# Fitting a minibinder to a nitroreductase

This site posed a problem of mixed chemistry. It offered aromatic and aliphatic side chains to be covered, but also charged groups and exposed backbone, which need polar partners once water is pushed away. The target was a nitroreductase from Actinomycetes, and the binder was a helical miniprotein of 67 residues.

The target sequence: MKDRFTRFISRANVRVYRTTGGRLWNSMLGMPVLLLTVNGRRTGIARTKPVIYFEDDGSYVVVGSLGGEPTEPLWFRNLRAASTAAVQVGARTTDVDVLVVEGEERERLWKKATELASFFTAYQARTDRVFPLARLTPRA

The starting binder: SETDEELREIFRKLEEAKRKAKAANYDPELMDEIFRLGDEAYEKGRDNPRALLILAAAMPGPMGFLN

Predicted complex (target, then binder):
């Protein structure tokens, strides 16, 4: 039921963000949004999703949450399988190296995420799954 | 029309739900209500391009996280 609705909203966001160079529809829940393009791990087909991000040490950081749902989102699973992806931030599209962060680095970035967007704490509390984070570093 | 009136009522409720969710720092249960109202508006208005544009512009939040 909601799958058609959520797909519609996601596609609309991508279309408006892309055509306006990120001048419109560039935020969710008070946080900035980028367009993430990554190949499907099974299909090889590139898919684009709007994703909340924050910056850290010259990289973009994204959180693999689904509002506290029990399963990791498909876009994050694809990102985990990829070594590279593309991001559009504003008017600029850049290839990035993908690193799923672990250990103390993951804990540091999670703390930063919750300080920037405290709603992540409420969403994490809805599930036993620990949300993964990925660092997306622009390729020179 | 009746459909247009129903859509306007859903959009009114959606705006109220968004104010409540924002005031509660996007509490997940309040966000669930926003998505329920959005889905209802989508189903009633999906043959109405203007309604769909209004809906897309009105929806907050983590839509990119839902798959």
């Amino acid at each position: 039921m909601k799958d058609r609705f959520t797909r519609f909203i996601s596609r609309a966001n991508v279309r408006v963000y892309r055509t306006t160079g990120g001048r419109l529809w560039n935020s969710m829940l008070g946080m900035p949004v980028l367009l993430l393009t990554v190949n499907g791990r099974r299909t090889g087909i590139a898919r684009t999703k709007p994703v909340i991000y924050f910056e850290d040490d010259g990289s973009y950081v994204v959180v693999g949450s689904l509002g506290g749902e029990p399963t990791e989102p498909l876009w994050f699973r694809n990102l985990r399988a990829a070594s590279t992806a593309a991001v559009q931030v504003g008017a600029r599209t850049t290839d990035v190296d993908v690193l799923v962060v672990e250990g103390e680095e993951r804990e540091r970035l999670w703390k930063k995420a919750t300080e920037l967007a405290s709603f992540f704490t409420a969403y994490q509390a809805r599930t036993d799954r620990v949300f993964p984070l990925a660092r997306l570093t622009p390729r020179a | 029309s009746e459909t247009d009136e129903e859509l306007r009522e859903i959009f009114r409720k959606l705006e109220e739900a968004k104010r409540k969710a924002k005031a509660a720092n996007y509490d997940p249960e309040l966000m669930d209500e926003i998505f329920r109202l959005g889905d209802e508006a989508y189903e009633k208005g999906r043959d109405n391009p203007r309604a769909l544009l209004i809906l897309a512009a009105a929806m907050p939040g983590p839509m990119g996280f839902l798959n």

Every structure and binding effect here was computed, not measured. At each step, a script mutated the best design so far, which I'll call the baseline.

## D39Y/N67Q

Binder Asp39, in helix 2, lay against target Lys2 and Phe5, while the terminal Asn67 only grazed the target around Trp75. With D39Y/N67Q included, the binder was predicted to outbind the starting design, and it became the baseline.

Tyr39 also reached target Met1. Gln67 settled against target Val51 and Ile52, hydrogen-bonding to the latter's backbone. Either gain might have outweighed the lost salt bridge between binder Glu43 and target Arg4.

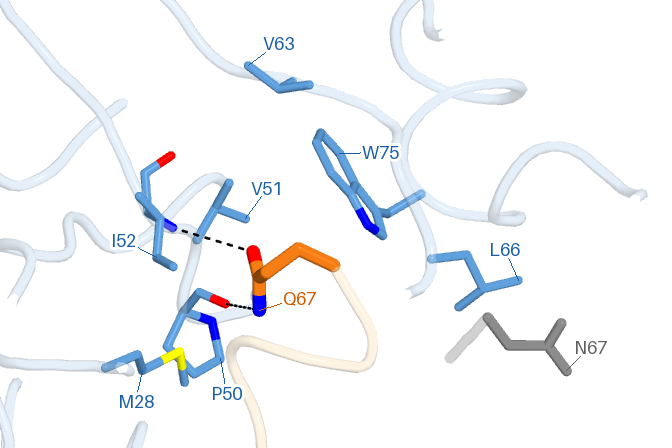
N67Q near target Val51, Ile52 and Trp75, with the old binder laid onto the new pose, the old side chain gray, the new one orange and target residues blue. Each close-up shows one of several predicted models, with close polar atoms joined by dashes; the text counts only contacts that most of the models share.

## Y26N/F65Y

Binder loop residue Tyr26 touched target Leu29 and Phe119, and Phe65, in helix 3, touched target Gly67 and Tyr123. Y26N/F65Y in the binder: likely a better binder than the baseline, so both were carried forward.

Asn26 kept the old contacts, including a hydrogen bond from its backbone to target Tyr123. Tyr65 kept its packing and added a hydrogen bond to target Arg126. That hydroxyl plausibly helped, though it was never tested alone.

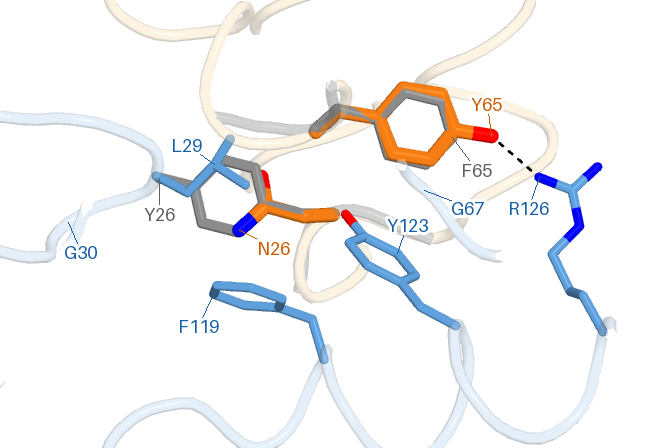
F65Y and Y26N with target Leu29, Phe119, Tyr123 and Arg126.

## G61M/Q67I

Binder Gly61, in helix 3, shared a backbone hydrogen bond with target Leu29, and Gln67 bonded to the target backbone at Ile52 and Val63. As a variant of the baseline, G61M/Q67I was a far weaker binder in prediction.

The pose shifted. Met61 met target Met28 but lost the backbone bond, and Ile67 hardly reached the target. Isoleucine cannot replace an amide's hydrogen bonds, which probably contributed.

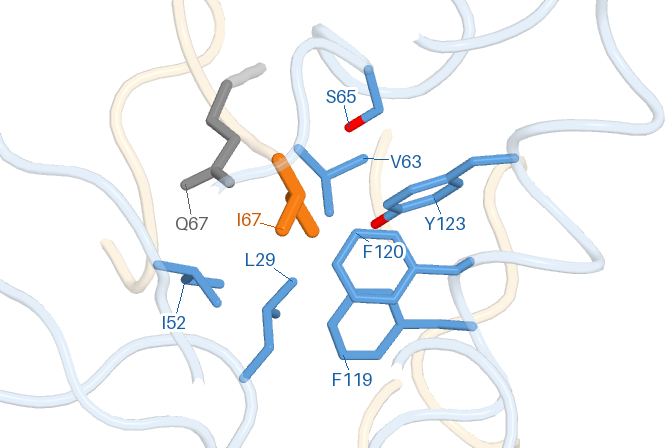
Q67I with target Ile52, Val63 and Ser65.

## A56F/G64E

In binder helix 3, Ala56 rested on target Phe8, and Gly64 skimmed target Met28, Leu29 and Ile52. Bearing A56F/G64E, the binder was predicted to bind far less strongly.

No reliable pose emerged. Crowding by the ring, or a charge among hydrophobic groups, could have been responsible.

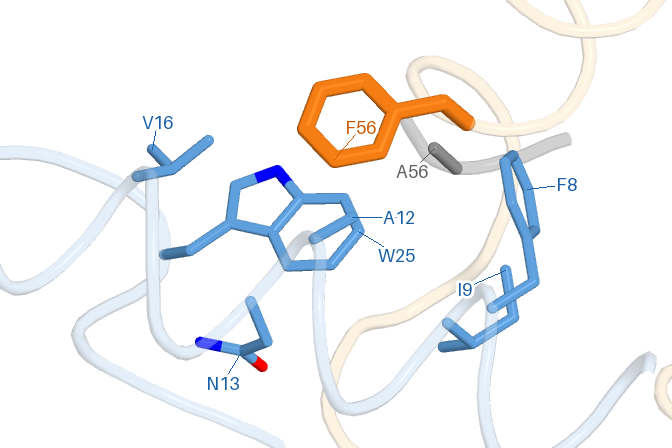
A56F with target Phe8, Ala12 and Trp25.

## M59A/G61I

Binder Met59, in helix 3, covered target Phe5 and Ile9, while Gly61 bonded to target Leu29. Predicted binding after M59A/G61I deteriorated sharply.

Ala59 scarcely reached target Ile9, and Ile61 traded the backbone bond for contact with target Met28. Both losses may have mattered.

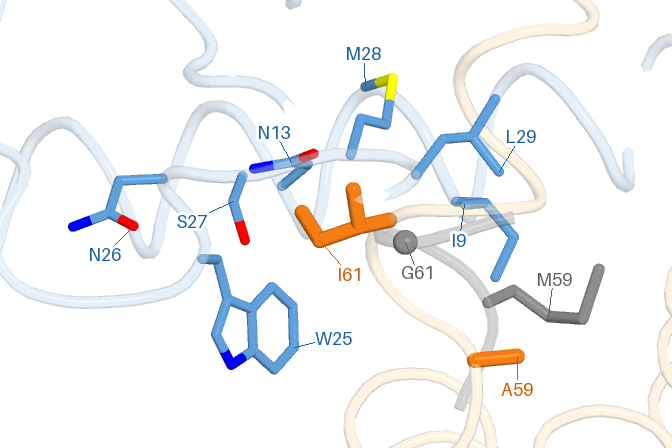
G61I and M59A with target Ile9, Met28 and Leu29.

## A57M/G64S

Binder Ala57, in helix 3, brushed target Trp25, and Gly64 sat near target Met28, Leu29 and Ile52. With A57M/G64S included, the binder was expected to fall far short of the baseline.

Met57 found no lasting partner, Ser64 met target Pro50, and binder Asn26 lost target Phe119 and Tyr123. Perhaps the added bulk displaced the binder.

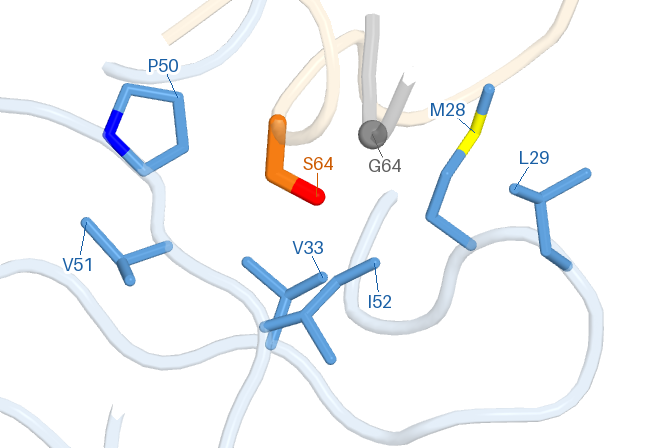
G64S with target Met28, Pro50 and Ile52.

## D32I/L55K

Binder Asp32, in helix 2, formed a salt bridge with target Arg126, and Leu55, in helix 3, leaned on target Phe5. D32I/L55K in the binder: likely a much poorer binder than the baseline.

The binder could not be placed with confidence. Each mutation plausibly spoiled a chemical match, one removing a paired charge and the other putting a charge into hydrophobic packing.

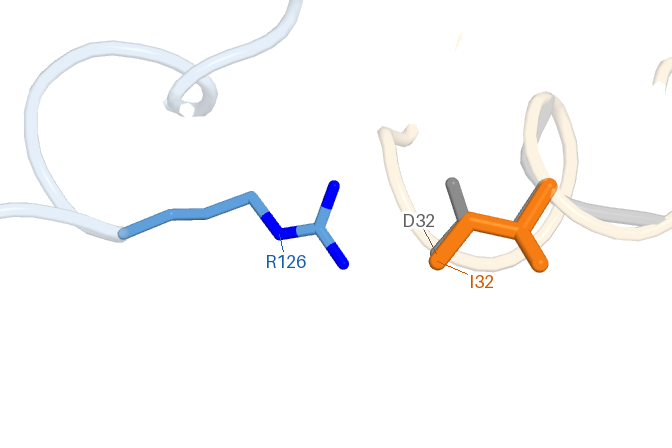
D32I beside target Arg126, with the variant laid onto the earlier pose.

## F35N/L66G

Binder Phe35, in helix 2, grazed target Phe5, and binder Leu66, in helix 3, grazed target Thr6, Leu66 and Gly67. As a variant of the baseline, F35N/L66G was computed to be a far weaker binder.

Both replacements also touched only lightly, so their own contacts explained little. Binder Asn26 and Leu55 lost packing, possibly because glycine loosened the helix end and altered the fit.

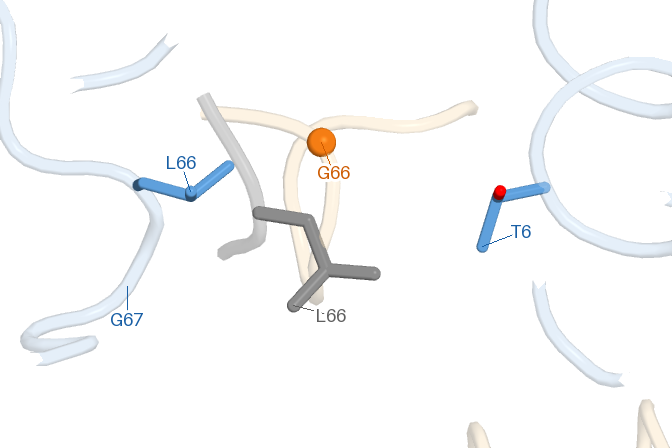
L66G with target Thr6, Leu66 and Gly67.

## M59W/G61W

Binder Met59 lay on target Phe5 and Ile9, and Gly61 held the backbone of target Leu29. Bearing M59W/G61W, the binder was predicted to bind less strongly.

The tryptophans preserved those contacts, and Trp61 added packing on target Leu29, but binder Pro60 lost target Ile9 and Asn13. The large rings may have unseated the residue between them.

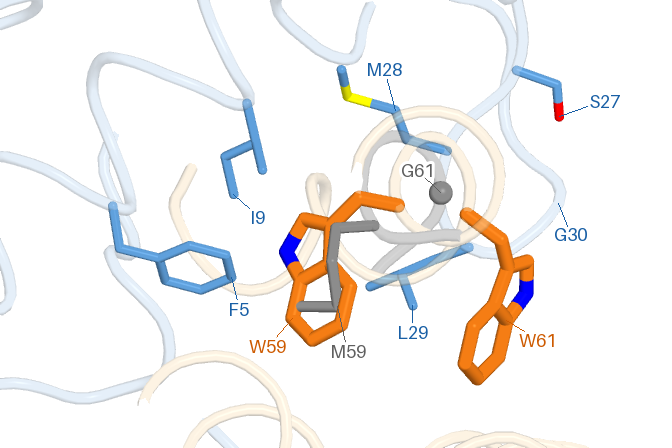
G61W and M59W with target Phe5, Ile9 and Leu29.

## N26F/G61E

Binder Asn26 contacted target Leu29, Phe119 and Tyr123, and Gly61 had its backbone bond to target Leu29. Modelled binding after N26F/G61E remained comparable, and the baseline stayed.

Phe26 reproduced the old contacts. Glu61 kept the backbone bond and added hydrogen bonds to target Ser27 and the adjoining loop backbone. Position 61 could evidently hold a side chain, though the extra bonds brought no net gain, perhaps because removing water from a carboxylate is costly.

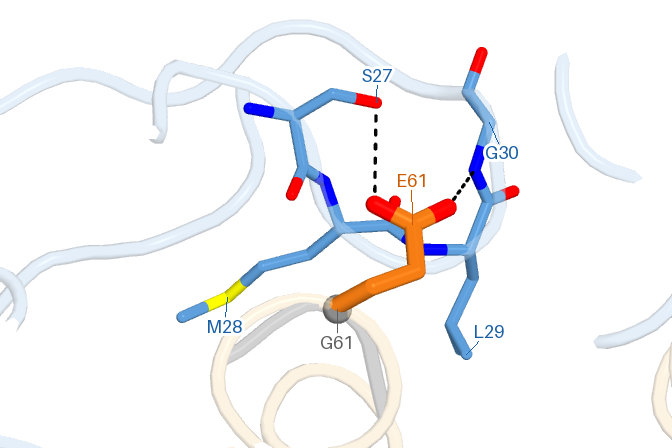
G61E with target Ser27, Met28, Leu29 and Gly30.

## N25F/M63E

Binder loop residue Asn25 hydrogen-bonded to target Ser118, and Met63, in helix 3, touched target Thr6 and Ile9. With N25F/M63E included, the binder was expected to underperform the baseline by a wide margin.

There was no trustworthy pose to inspect. Phenylalanine cannot supply that side-chain hydrogen bond, and glutamate mimics methionine poorly, so either could have hurt.

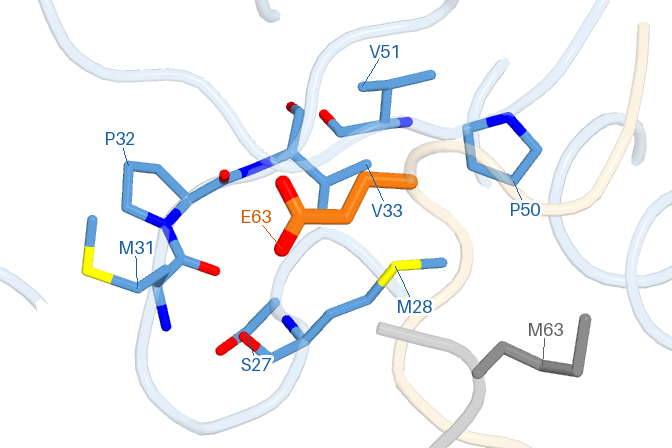
M63E with target Met28, Pro50 and Val51, the variant laid onto the earlier pose.

## P62S/Y65Q

Binder Pro62, in helix 3, skimmed target Leu29, while Tyr65 engaged target Gly67, Tyr123 and Arg126. P62S/Y65Q in the binder: likely far poorer than the baseline.

Ser62 met target Met28, but Gln65 kept none of the tyrosine's contacts. Losing the ring was a plausible cause, as was losing proline's rigidity.

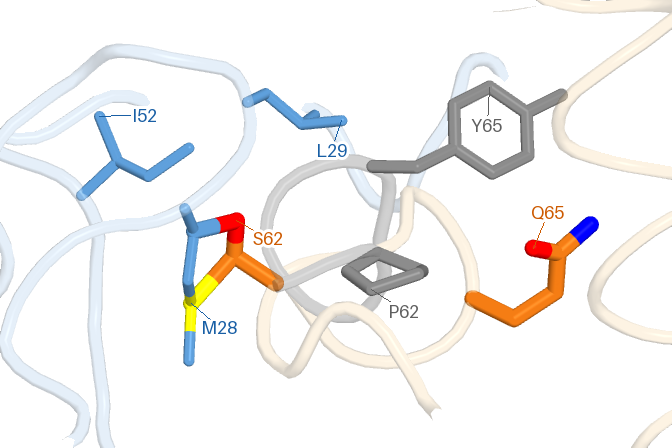
Y65Q and P62S with target Met28, Leu29 and Ile52, the old binder laid onto the new pose.

## P60V/Q67N

Binder Pro60, in helix 3, touched target Ile9, Asn13 and Trp25, and Gln67 bonded to the target backbone at Ile52 and Val63. As a variant of the baseline, P60V/Q67N was a stronger predicted binder, and it took over.

Val60 kept target Asn13 and Trp25, and binder Ala56 gained that tryptophan too. The restored Asn67 now bonded to the backbone of target Pro50 and Ile52, so either amide could serve. Valine, which has the backbone NH that proline lacks, may have let the helix settle better.

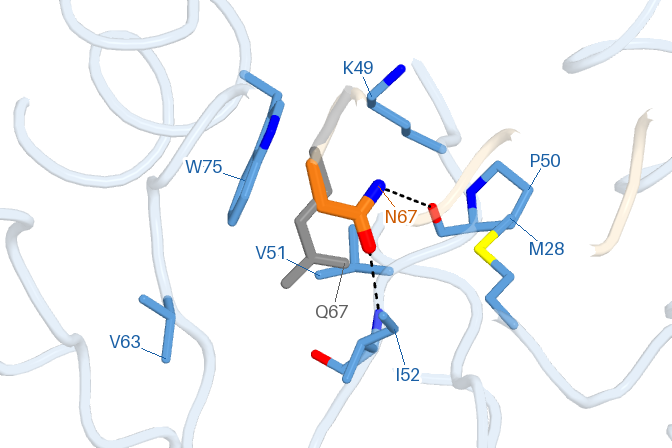
Q67N with target Pro50, Val51, Ile52 and Trp75.

## N25D/Y39I

Binder Asn25 contacted target Ser118 and Phe119, and Tyr39 covered target Met1, Lys2 and Phe5. Bearing N25D/Y39I, the binder had essentially unchanged predicted strength, and neither mutation was kept.

Asp25 retained the hydrogen bond to target Ser118 and added one to the Phe119 backbone. Ile39 still covered target Lys2 and Phe5. Both apparently filled the old roles.

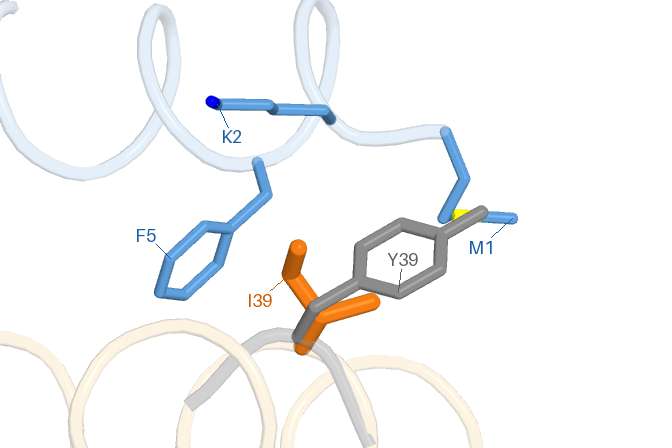
Y39I with target Met1, Lys2 and Phe5.

## M31F/E43R

In binder helix 2, Met31 rested on target Leu29, and Glu43 brushed target Met1. Computed binding after M31F/E43R remained comparable, leaving the baseline in place.

Phe31 covered the same leucine, apparently an even hydrophobic exchange, and Arg43 had no stable partner. Binder Asp32 lost its salt bridge to target Arg126, suggesting that this bridge was dispensable.

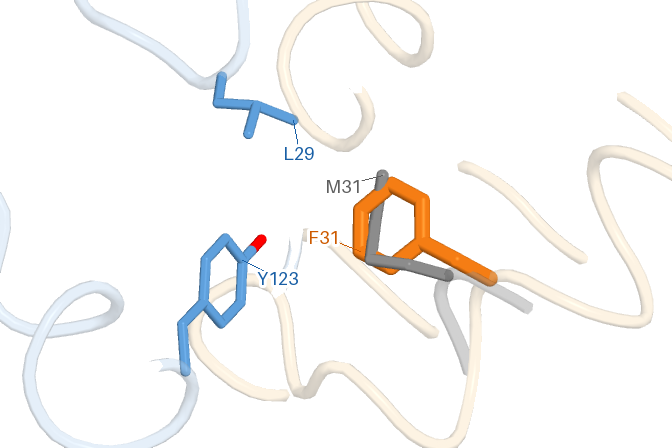
M31F with target Leu29 and Tyr123.

## V60G/G64A

Binder Val60 lay against target Asn13 and Trp25, and Gly64 skimmed target Met28, Leu29 and Ile52. With V60G/G64A included, the binder was predicted to trail far behind the baseline.

Gly60 gave up the valine's packing, while Ala64 pressed on target Met28 and Leu29. A gap at one position or crowding at the other could explain it.

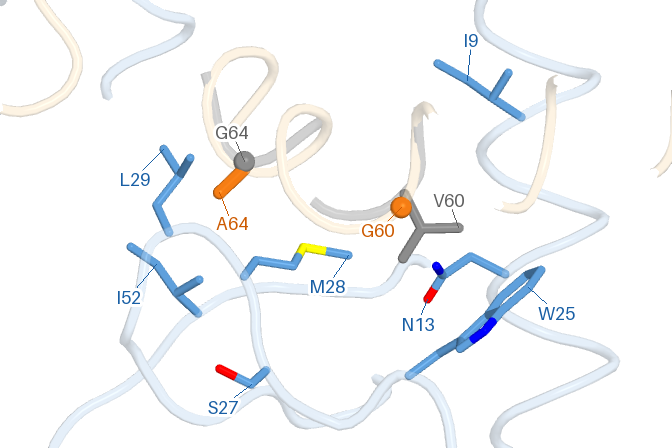
V60G and G64A with target Asn13, Trp25, Met28 and Leu29.

## M59F/Y65L

Binder Met59 covered target Phe5 and Ile9, and Tyr65 held target Gly67, Tyr123 and Arg126. M59F/Y65L in the binder: likely a much poorer binder than the baseline.

Phe59 kept its partners, whereas Leu65 merely grazed target Met28. That pointed toward the missing tyrosine, without clearing Phe59.

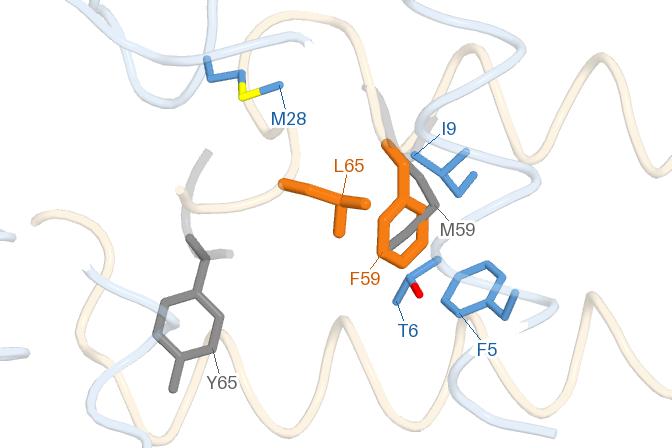
Y65L and M59F with target Phe5, Ile9 and Met28, the old binder laid onto the new pose.

## E2P/Y39R

Binder Glu2, in helix 1, had no regular target contact, and Tyr39 covered target Met1, Lys2 and Phe5. As a variant of the baseline, E2P/Y39R was predicted to be about equally effective, and it was not adopted.

Pro2 stayed out of the interface. Arg39 kept target Phe5 and formed a salt bridge with target Asp3, perhaps offsetting lost packing.

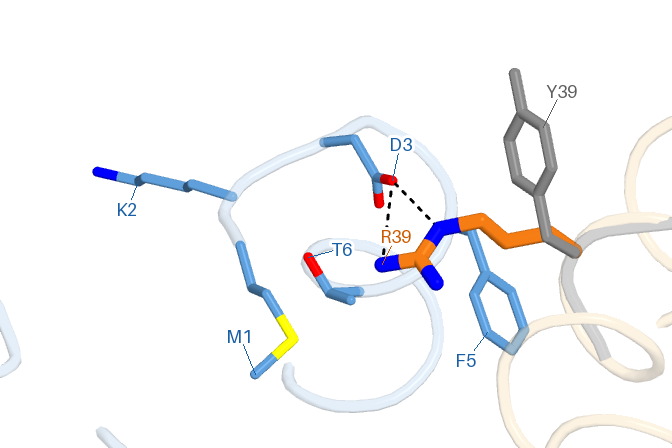
Y39R with target Lys2, Asp3 and Phe5.

## What this target wants

The best design came from the P60V/Q67N step. It differed from the start by Y26N/D39Y/P60V/F65Y and was predicted to bind far better.

Its sequence: SETDEELREIFRKLEEAKRKAKAANNDPELMDEIFRLGYEAYEKGRDNPRALLILAAAMVGPMGYLN

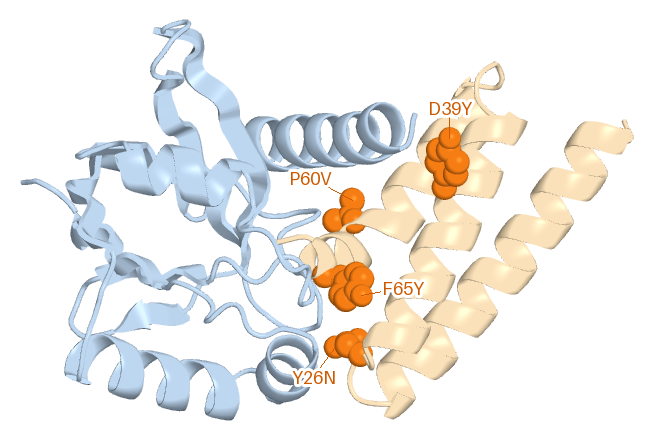
The final complex, with the target pale blue, the binder pale orange and side chains that differ from the start as orange spheres.

The predictions favored a hydrophobic face, formed by binder Tyr42, Leu52, Leu55, Ala56, Met59, Val60 and Met63, over target Phe5, Phe8, Ile9 and Trp25. They also favored tyrosine at binder position 65, where it could both pack and hydrogen-bond, and an amide at 67 to meet the target's strand backbone.

Other binder positions were more forgiving. Position 25 accepted asparagine or aspartate, 26 asparagine or an aromatic ring, 31 methionine or phenylalanine, and 39 tyrosine, isoleucine or arginine. Position 61 accepted glycine or glutamate, both of which kept the backbone bond to target Leu29.

Because mutations came in pairs, the warnings remained inferences. The predictions favored leaving binder Gly64 without a side chain and keeping Met59 rather than alanine or a ring. They went against charges in the hydrophobic face, glycine at 60 or 66, and loss of the aromatic ring at 65.